# Refining a minibinder against a phosphoribosyltransferase domain-containing protein

The target is a phosphoribosyltransferase domain-containing protein from Actinomycetota.

Target sequence: MMRALGSLSELIFPVRCLGCSVLGIEICSSCRTLWSRHIYRTESSFDGRKFPIYSSVKYSAVASKVIMKSKEDALSIADNLIISSLDHALTYFQKEIGSGFLVPIPSRMSASRKRGRKYINRMVEGLGITPLDVLSHSRAVRDQSTLHAADRIKNLDGALFVNPQTQKIFSKSDPAISVIIIDDLVTTGATLSEAARALHAGGFHVLGSVTACLAKPVR

Starting binder: MTRRELMRRLARETLARVRHLDPHQRRIITLHGVFQSLQERGIDGVDPDMLVEVVREVREAAA

Predicted starting complex, target first:
């Protein structure tokens, strides 16, 4: 019976493809193929300093659903797709640019605070790597004012920073610590540029960034 | 327990989790891990020189 229909669990517990909702499997081969391994090499900048961005998967409706399910629900198949995408891009980055500590983009606190705070950290841990979680939003200063819509917009455009105590501890390092910024998706590059600025100001040497997905507009 | 003794304990715990890393990675991740644990415990005013010294001592003792 399982040979004819795939698996018995598909018959008892109907599942739908994460990407296209087709019945019978958690992600069908078509949607898995759209999450295919490519390398997209783009760049962004801060204060006139350019840095590379390596990404593995072109953003699509499937990619949007994968990211949403990973971020909101921690669905393990979605997590694994993102981790595999990051691993692929990171492997090429390390060969072509260099190795460094992985610094996750911190999640915003405006929604699922606990789950959202740990999202990119969970992805880096899925690579088998302990993240260097040194970036913070200025949310602590803005939490009291986050209750109105203007502050939510500022948080999307808001500053990232390295904790001053962290700066003091790592300023004793010799040489400067090399870092790679990790995120799930790049669009304009604004978040990555702000992270790079903050890390540079914190005394870190920013090699660049790796993301699972790329949705940069055509230049 | 003194702050130095707490740092030493946290450094041993962190280092045990990252022994497979190269020496540079172990140093940085252990420093970060100890600092992060102190922050989670509400301990402010961490002396950077003491933290660096304690982590170095723990790493050398484990080598």
């Amino acid at each position: 019976m399982m040979r004819a229909l795939g698996s018995l669990s598909e018959l008892i517990f109907p599942v739908r493809c994460l990407g296209c909702s087709v019945l019978g499997i958690e992600i069908c081969s078509s949607c898995r193929t759209l999450w295919s391994r490519h390398i997209y090499r783009t760049e962004s900048s801060f204060d006139g300093r350019k840095f590379p961005i390596y990404s593995s998967v072109k953003y699509s409706a499937v990619a949007s659903k994968v990211i949403m399910k990973s971020k909101e629900d921690a669905l393990s198949i979605a997590d694994n797709l993102i981790i595999s995408s990051l691993d692929h891009a990171l492997t090429y980055f390390q060969k072509e640019i260099g190795s460094g500590f992985l610094v996750p983009i911190p999640s915003r606190m405006s929604a699922s605070r606990k789950r959202g705070r740990k999202y990119i950290n969970r992805m880096v841990e899925g690579l088998g790597i302990t993240p260097l979680d040194v970036l913070s939003h200025s949310r602590a200063v803005r939490d009291q004012s986050t209750l109105h819509a203007a502050d939510r917009i500022k948080n999307l455009d808001g500053a990232l920073f390295v904790n001053p105590q962290t700066q003091k501890i790592f300023s004793k390092s010799d040489p400067a610590i090399s870092v790679i910024i990790i995120d799930d998706l790049v669009t304009t590059g604004a978040t990555l540029s702000e992270a790079a600025r903050a890390l540079h100001a914190g005394g870190f040497h920013v090699l660049g960034s790796v993301t699972a997905c790329l949705a940069k507009p055509v230049r | 327990m003194t702050r130095r003794e707490l740092m030493r304990r946290l450094a041993r715990e962190t280092l045990a989790r990252v022994r497979h890393l190269d020496p540079h990675q172990r140093r940085i991740i252990t420093l970060h891990g100890v600092f992060q644990s102190l922050q989670e415990r509400g301990i402010d005013g961490v002396d950077p020189d003491m933290l660096v010294e304690v982590v170095r001592e723990v790493r050398e003792a484990a080598a």

All structures here are computed rather than measured, so every effect on binding is a prediction.

## Variant 1: I29L and G45E

Problem: What happens when the starting binder takes I29L in helix 2 and G45E in a loop?

Solution: The predicted effect is positive, and this variant becomes the parent, the design on which further substitutions are made. Binder I29 rests against target F101 and T130; L29 keeps both and adds L132. Position 45 only grazes target Q165 either way. Elsewhere, binder H32 gains target V134, binder F35 gains target N163, and the binder's D44 backbone hydrogen-bonds to Q165. A closer overall fit may explain the gain, but neither substitution can be credited alone.

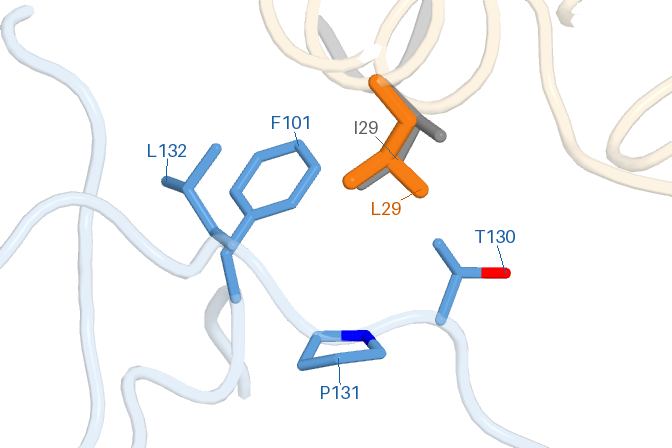
I29L beside target F101, T130 and L132, with the old side chain gray, the new one orange and target residues blue. These views use one predicted model apiece and draw its polar contacts as dashes; only those that persist from model to model count as bonds in the text.

## Variant 2: P48E

Problem: Does P48E, replacing proline with glutamate in helix 3, make a difference?

Solution: The predicted effect is neutral, so the parent stays. Binder E48 keeps proline's contacts with target K168 and I169, reaches K172 and hydrogen-bonds to Q165. Losses may offset this: binder D44 gives up its bond to Q165, and binder H32 stops packing against target D133.

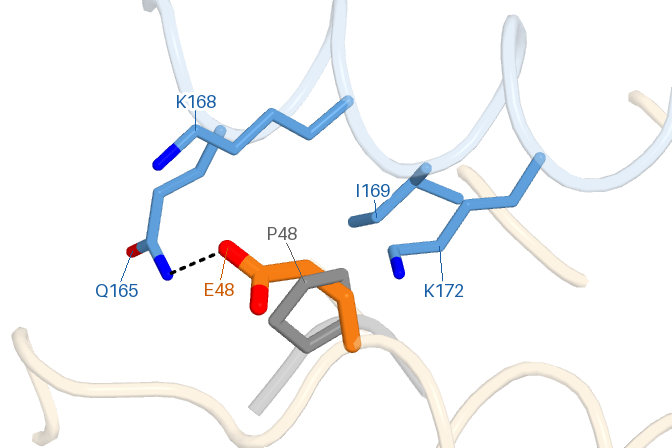
P48E with target Q165, K168, I169 and K172.

## Variant 3: H32N and V52I

Problem: How does the binder fare with H32N in helix 2 and V52I in helix 3?

Solution: The pair has a positive predicted effect and is carried forward. Binder H32 lies against target L132, D133 and V134. The smaller N32 packs only against L132 but preserves the hydrogen bond to the D133 backbone, and binder Q36 now also touches and bonds to D133. Position 52 still only brushes target I169. Asparagine may leave room for Q36, though the paired change leaves this uncertain.

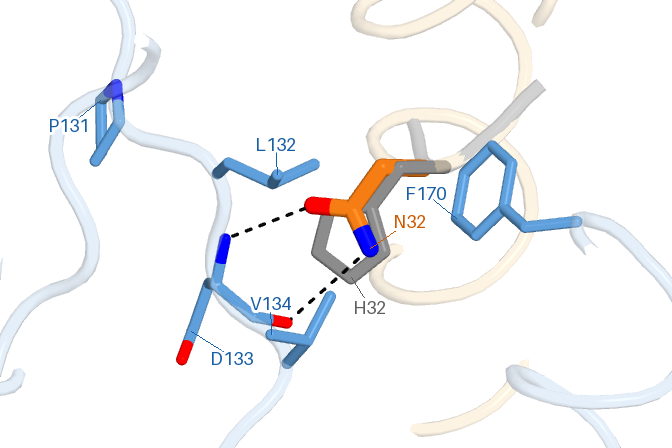
H32N with target L132, D133, V134 and F170.

## Variant 4: F35I

Problem: What follows when F35I trades an aromatic ring in helix 2 for a branched side chain?

Solution: Predicted binding is about the same, and F35 stays. Binder I35 loses target N163 but still meets Q165 and I169, while binder N32 and I52 pick up target F170 and I169, respectively. The ring appears dispensable when another hydrophobic group covers I169.

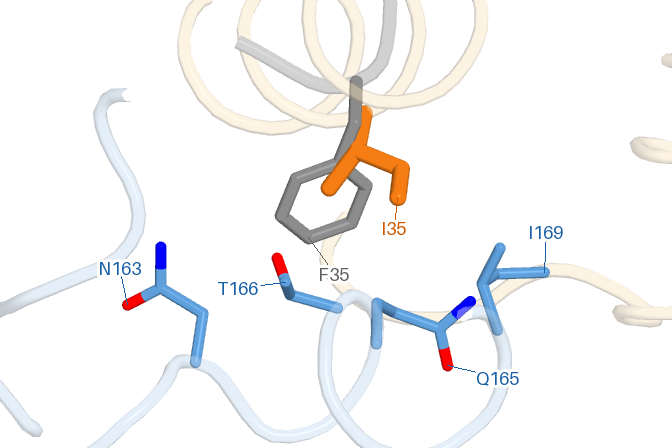
F35I with target N163, Q165 and I169.

## Variant 5: Q36N

Problem: Q36N shortens an amide side chain in helix 2 by one carbon. Does that matter?

Solution: Yes, the predicted effect is positive, and N36 joins the parent. Like glutamine, it hydrogen-bonds to the backbone of target D133, although it no longer packs against that residue. Binder I52 also settles onto target I169. A shorter side chain has less freedom to lose on binding, so it may make the same bond at lower cost.

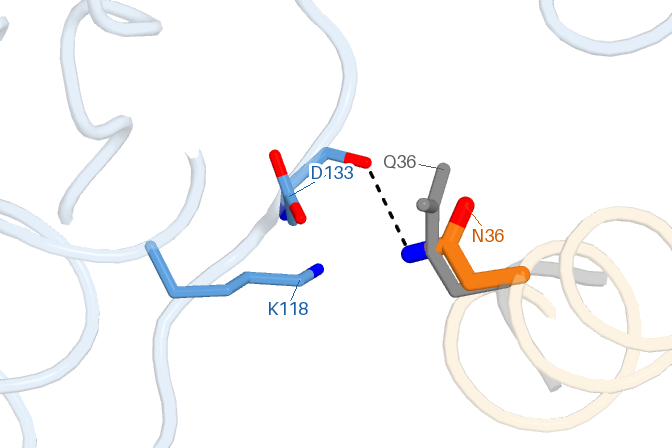
Q36N with target K118 and D133.

## Variant 6: D49E

Problem: What does lengthening an acidic side chain in helix 3, through D49E, do?

Solution: Its predicted effect is neutral, and D49 remains. Binder D49 hardly reaches target K168, whereas E49 forms a salt bridge with target K172. Such pairs often add little at a surface, where water already satisfies both charges, and that may apply here.

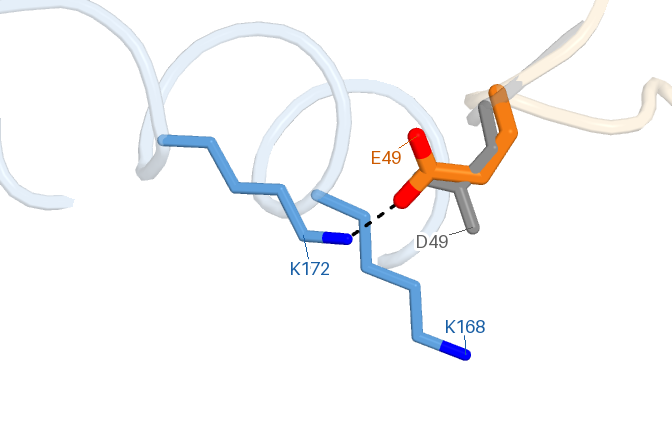
D49E with target K168 and K172.

## Variant 7: F35Y and P48E

Problem: How do F35Y in helix 2 and P48E in helix 3 perform together?

Solution: They are neutral in the prediction, and neither is kept. Binder Y35 retains packing against target Q165 and I169, exchanges packing against N163 for a hydrogen bond, and bonds to Q165 too. Binder E48 keeps target K168 and I169 while touching and bonding to Q165. The new bonds may merely repay the cost of taking polar groups out of water.

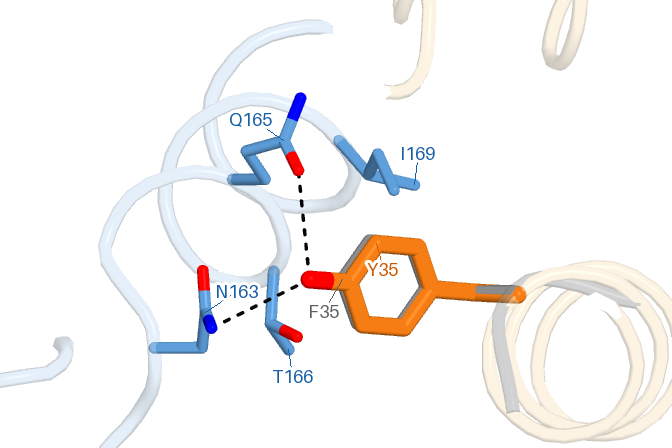
F35Y with target N163, Q165 and I169.

## Variant 8: R27L and L29D

Problem: What is the result of making both R27L and L29D in helix 2?

Solution: The predicted effect is strongly negative, so the parent stands. Binder L29 covers target F101, T130 and L132, but D29 only skims F101. Position 27 loses a marginal contact with target S173. Binder V18, H24 and I28 lose target T130, F101 and L132, respectively, although binder N32 gains a bond to the target's P131 backbone. A charge facing a largely hydrophobic patch is the likeliest cause, though R27L may contribute.

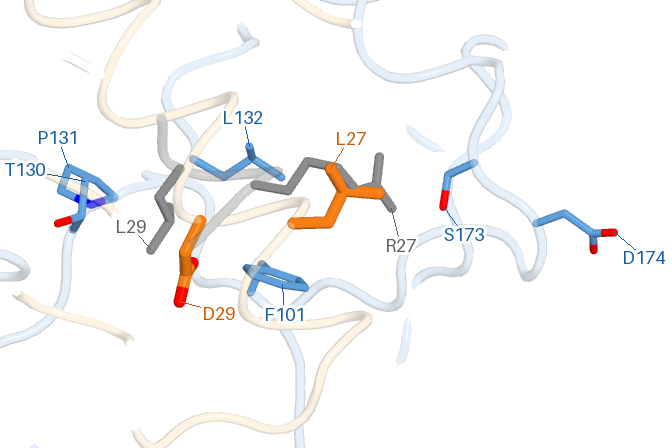
L29D and R27L with target F101, T130, L132 and S173.

## Variant 9: L29I and L31S

Problem: How does helix 2 respond to L29I, which restores the starting residue, together with L31S?

Solution: This pair's predicted effect is negative, and it is dropped. Binder I29 touches the same target residues as leucine, including L132. Binder L31 spans target I169 and F170, whereas the small, polar S31 reaches only F170. Binder V18 also loses target T130. Reduced hydrophobic cover at position 31 is a plausible cause, but it is not tested alone.

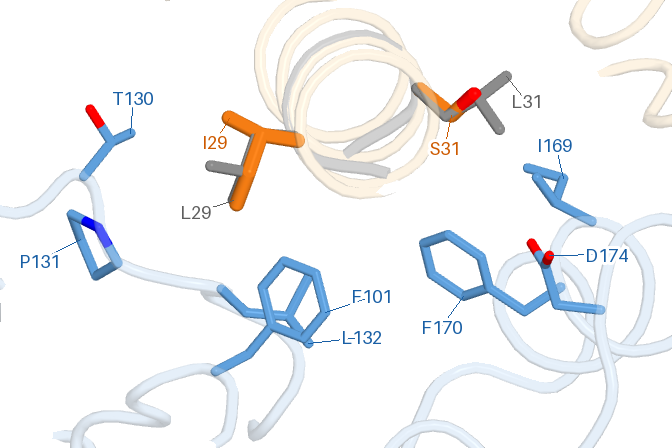
L29I and L31S with target F101, T130, L132, I169 and F170.

## Variant 10: N36Y and D49Q

Problem: What comes of pairing N36Y in helix 2 with D49Q in helix 3?

Solution: A strongly negative effect is predicted, and the parent is retained. Binder Y36 still bonds to the backbone of target D133 and adds packing there, while Q49 loses aspartate's faint contact with target K168. The whole binder shifts, its V18 leaving target T130 and its L29 leaving target L132. Tyrosine may be too bulky to make this bond without displacing the helix, although D49Q could share responsibility.

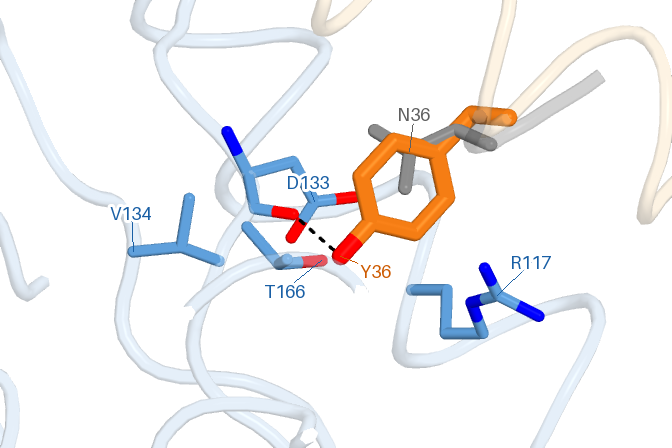
N36Y with target R117, D133, V134 and T166.

## Variant 11: E45D and I52V

Problem: Does trimming two side chains, with E45D in the loop and I52V in helix 3, change anything?

Solution: The predicted effect is neutral, and neither is adopted. Binder D45 grazes target Q165 as glutamate does, and V52 keeps isoleucine's packing against target I169. This hints that H32N matters more than V52I in variant 3.

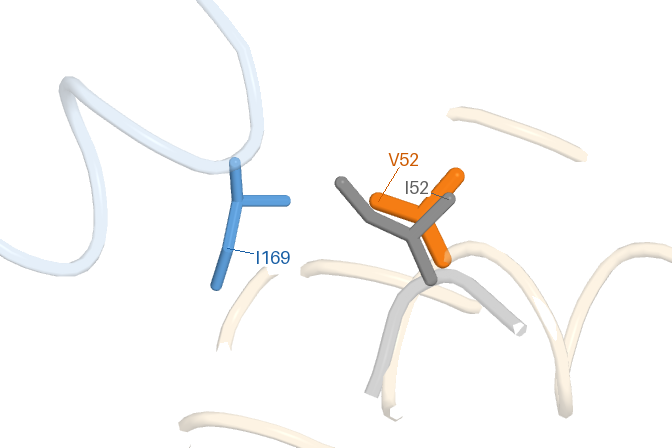
I52V with target I169.

## Variant 12: D44E

Problem: What if D44E lengthens an acidic residue in the loop?

Solution: Modelled binding holds level, so D44 stays. Either residue hydrogen-bonds to target Q165 through the binder's backbone, which probably explains why the side chain matters little.

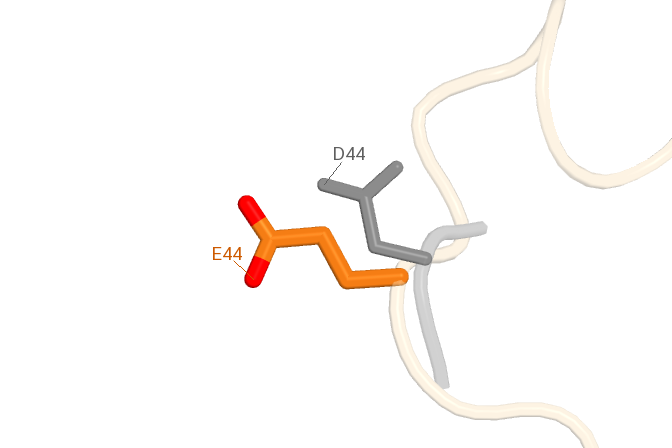
D44E, with no target residue close enough to be drawn.

## Variant 13: R27N and F35Y

Problem: Where do R27N and F35Y, both in helix 2, leave the design?

Solution: With a neutral predicted effect, they leave the parent in place. Binder N27 loses arginine's slight contact with target S173. Binder Y35 again bonds to target N163 and Q165, and binder N32 gains target F170. Arginine seems expendable, which strengthens the case against L29D in variant 8.

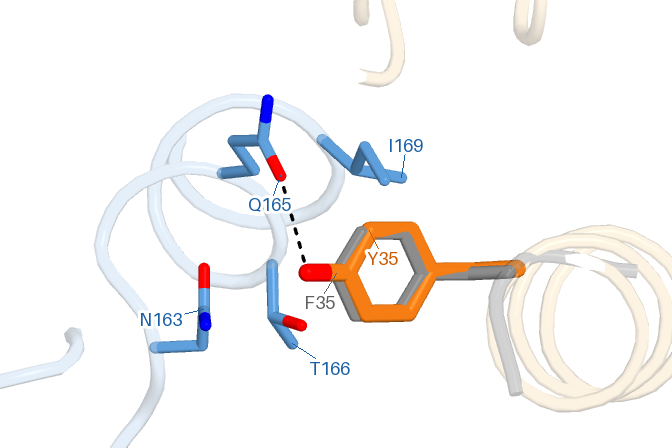
F35Y with target N163, Q165, T166 and I169.

## Variant 14: E40D and D44H

Problem: What do E40D in helix 2 and D44H in the loop do together?

Solution: Their predicted effect is neutral, and both are set aside. Binder E40 forms a salt bridge with target K118 that the shorter D40 loses, while binder H44 preserves the backbone bond to target Q165. This salt bridge, too, appears to contribute little.

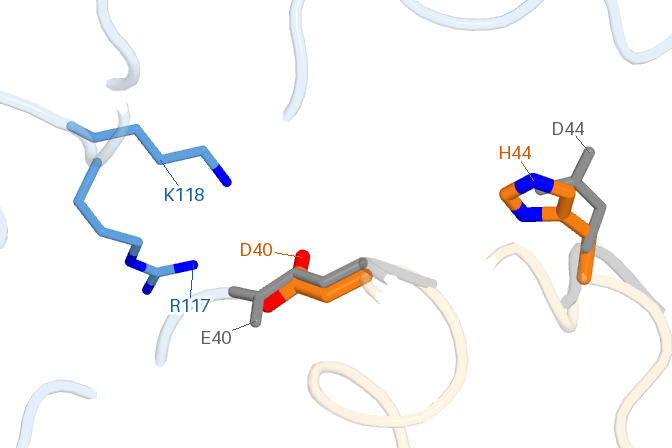
D44H and E40D with target R117 and K118.

## Variant 15: V18L and Q25E

Problem: How does a variant with V18L in helix 1 and Q25E in helix 2 compare?

Solution: It roughly matches the parent in predicted binding and is not kept. Binder positions 18 and 25 still rest against target T130 and F101, respectively. Binder N32 gains target F170 and binder P48 gains target Q165, while binder I28 loses target L132. Position 25 may accept a charge beside F101 because its tip can stay in water.

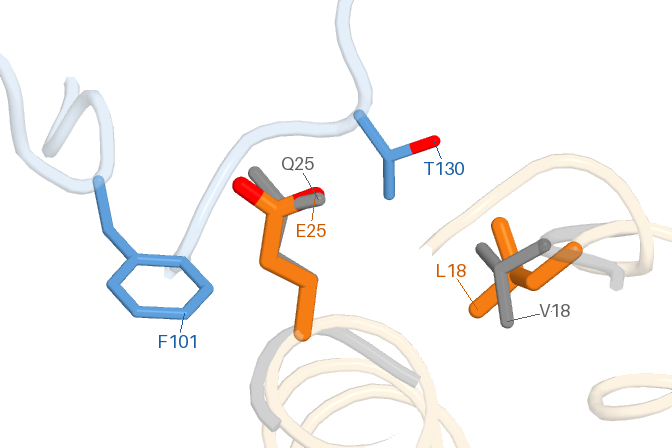
V18L and Q25E with target F101 and T130.

## Variant 16: H24R and F35M

Problem: What is the effect of H24R and F35M in helix 2?

Solution: The prediction is neutral, and the parent continues. Binder R24 leaves target F101 to touch P175 and bond to its backbone. Binder M35 keeps target Q165 and I169 but loses N163. Binder N32 gains target F170, while binder I28 and L51 lose target L132 and I169, respectively. These gains and losses may cancel.

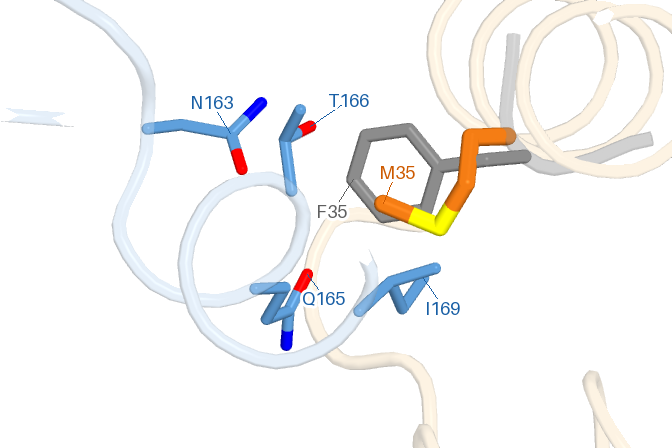
F35M with target N163, Q165 and I169.

## Variant 17: Q39M and E45T

Problem: Do Q39M in helix 2 and E45T in the loop alter the outcome?

Solution: No, the predicted effect is neutral, and neither is carried forward. Before and after, binder positions 39 and 45 only brush target N163 and Q165, respectively, so they probably have little influence. Binder N32 again gains target F170 without evident benefit.

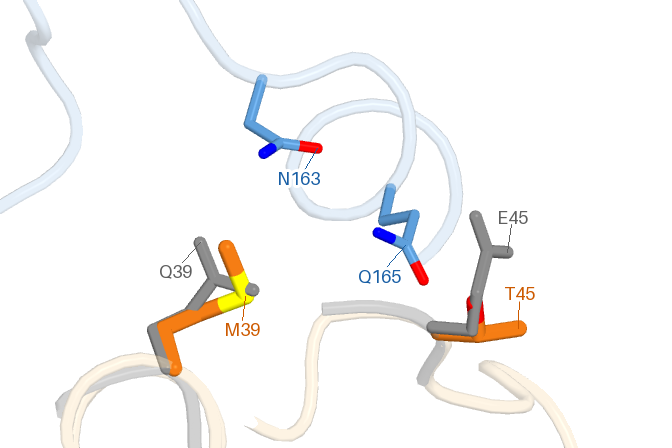
Q39M and E45T with target N163 and Q165.

## The resulting design

Variant 5 is the best overall, carrying I29L, H32N, Q36N, G45E and V52I. Relative to the start, the predicted effect is strongly positive, and the interface is modelled with confidence.

Final binder: MTRRELMRRLARETLARVRHLDPHQRRILTLNGVFNSLQERGIDEVDPDMLIEVVREVREAAA

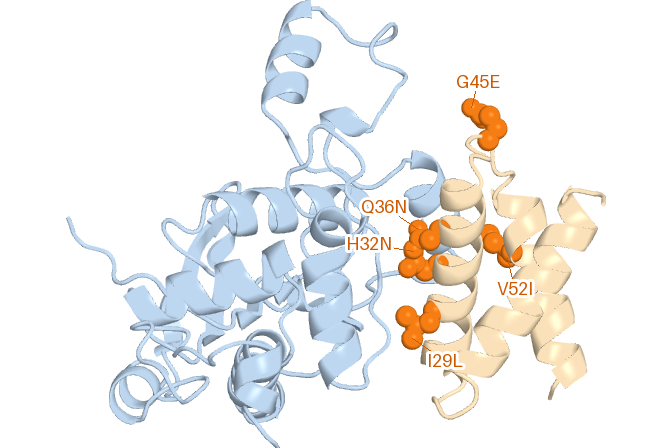
The whole final complex, with the target pale blue, the binder pale orange and side chains that differ from the start as orange spheres.

## What this target wants from a binder

The predictions favor a hydrophobic face on binder helix 2, with I28, L29 and L31 covering target F101, L132, I169 and F170. Binder position 35 joins P48, L51 and I52 around target I169 and accepts phenylalanine, isoleucine, tyrosine or methionine. Beside this face, they favor compact amides at binder positions 32 and 36 that hydrogen-bond to the backbone of target D133, with the clearest evidence for N36. The binder's loop holds target Q165 through backbone bonds at positions 44 and 46.

Extra salt bridges and hydrogen bonds around the target's N163 to K172 stretch bring no clear predicted gain. The choices to avoid, each inferred from paired substitutions, are a charge at binder position 29, a small polar residue at 31 and a bulky aromatic at 36.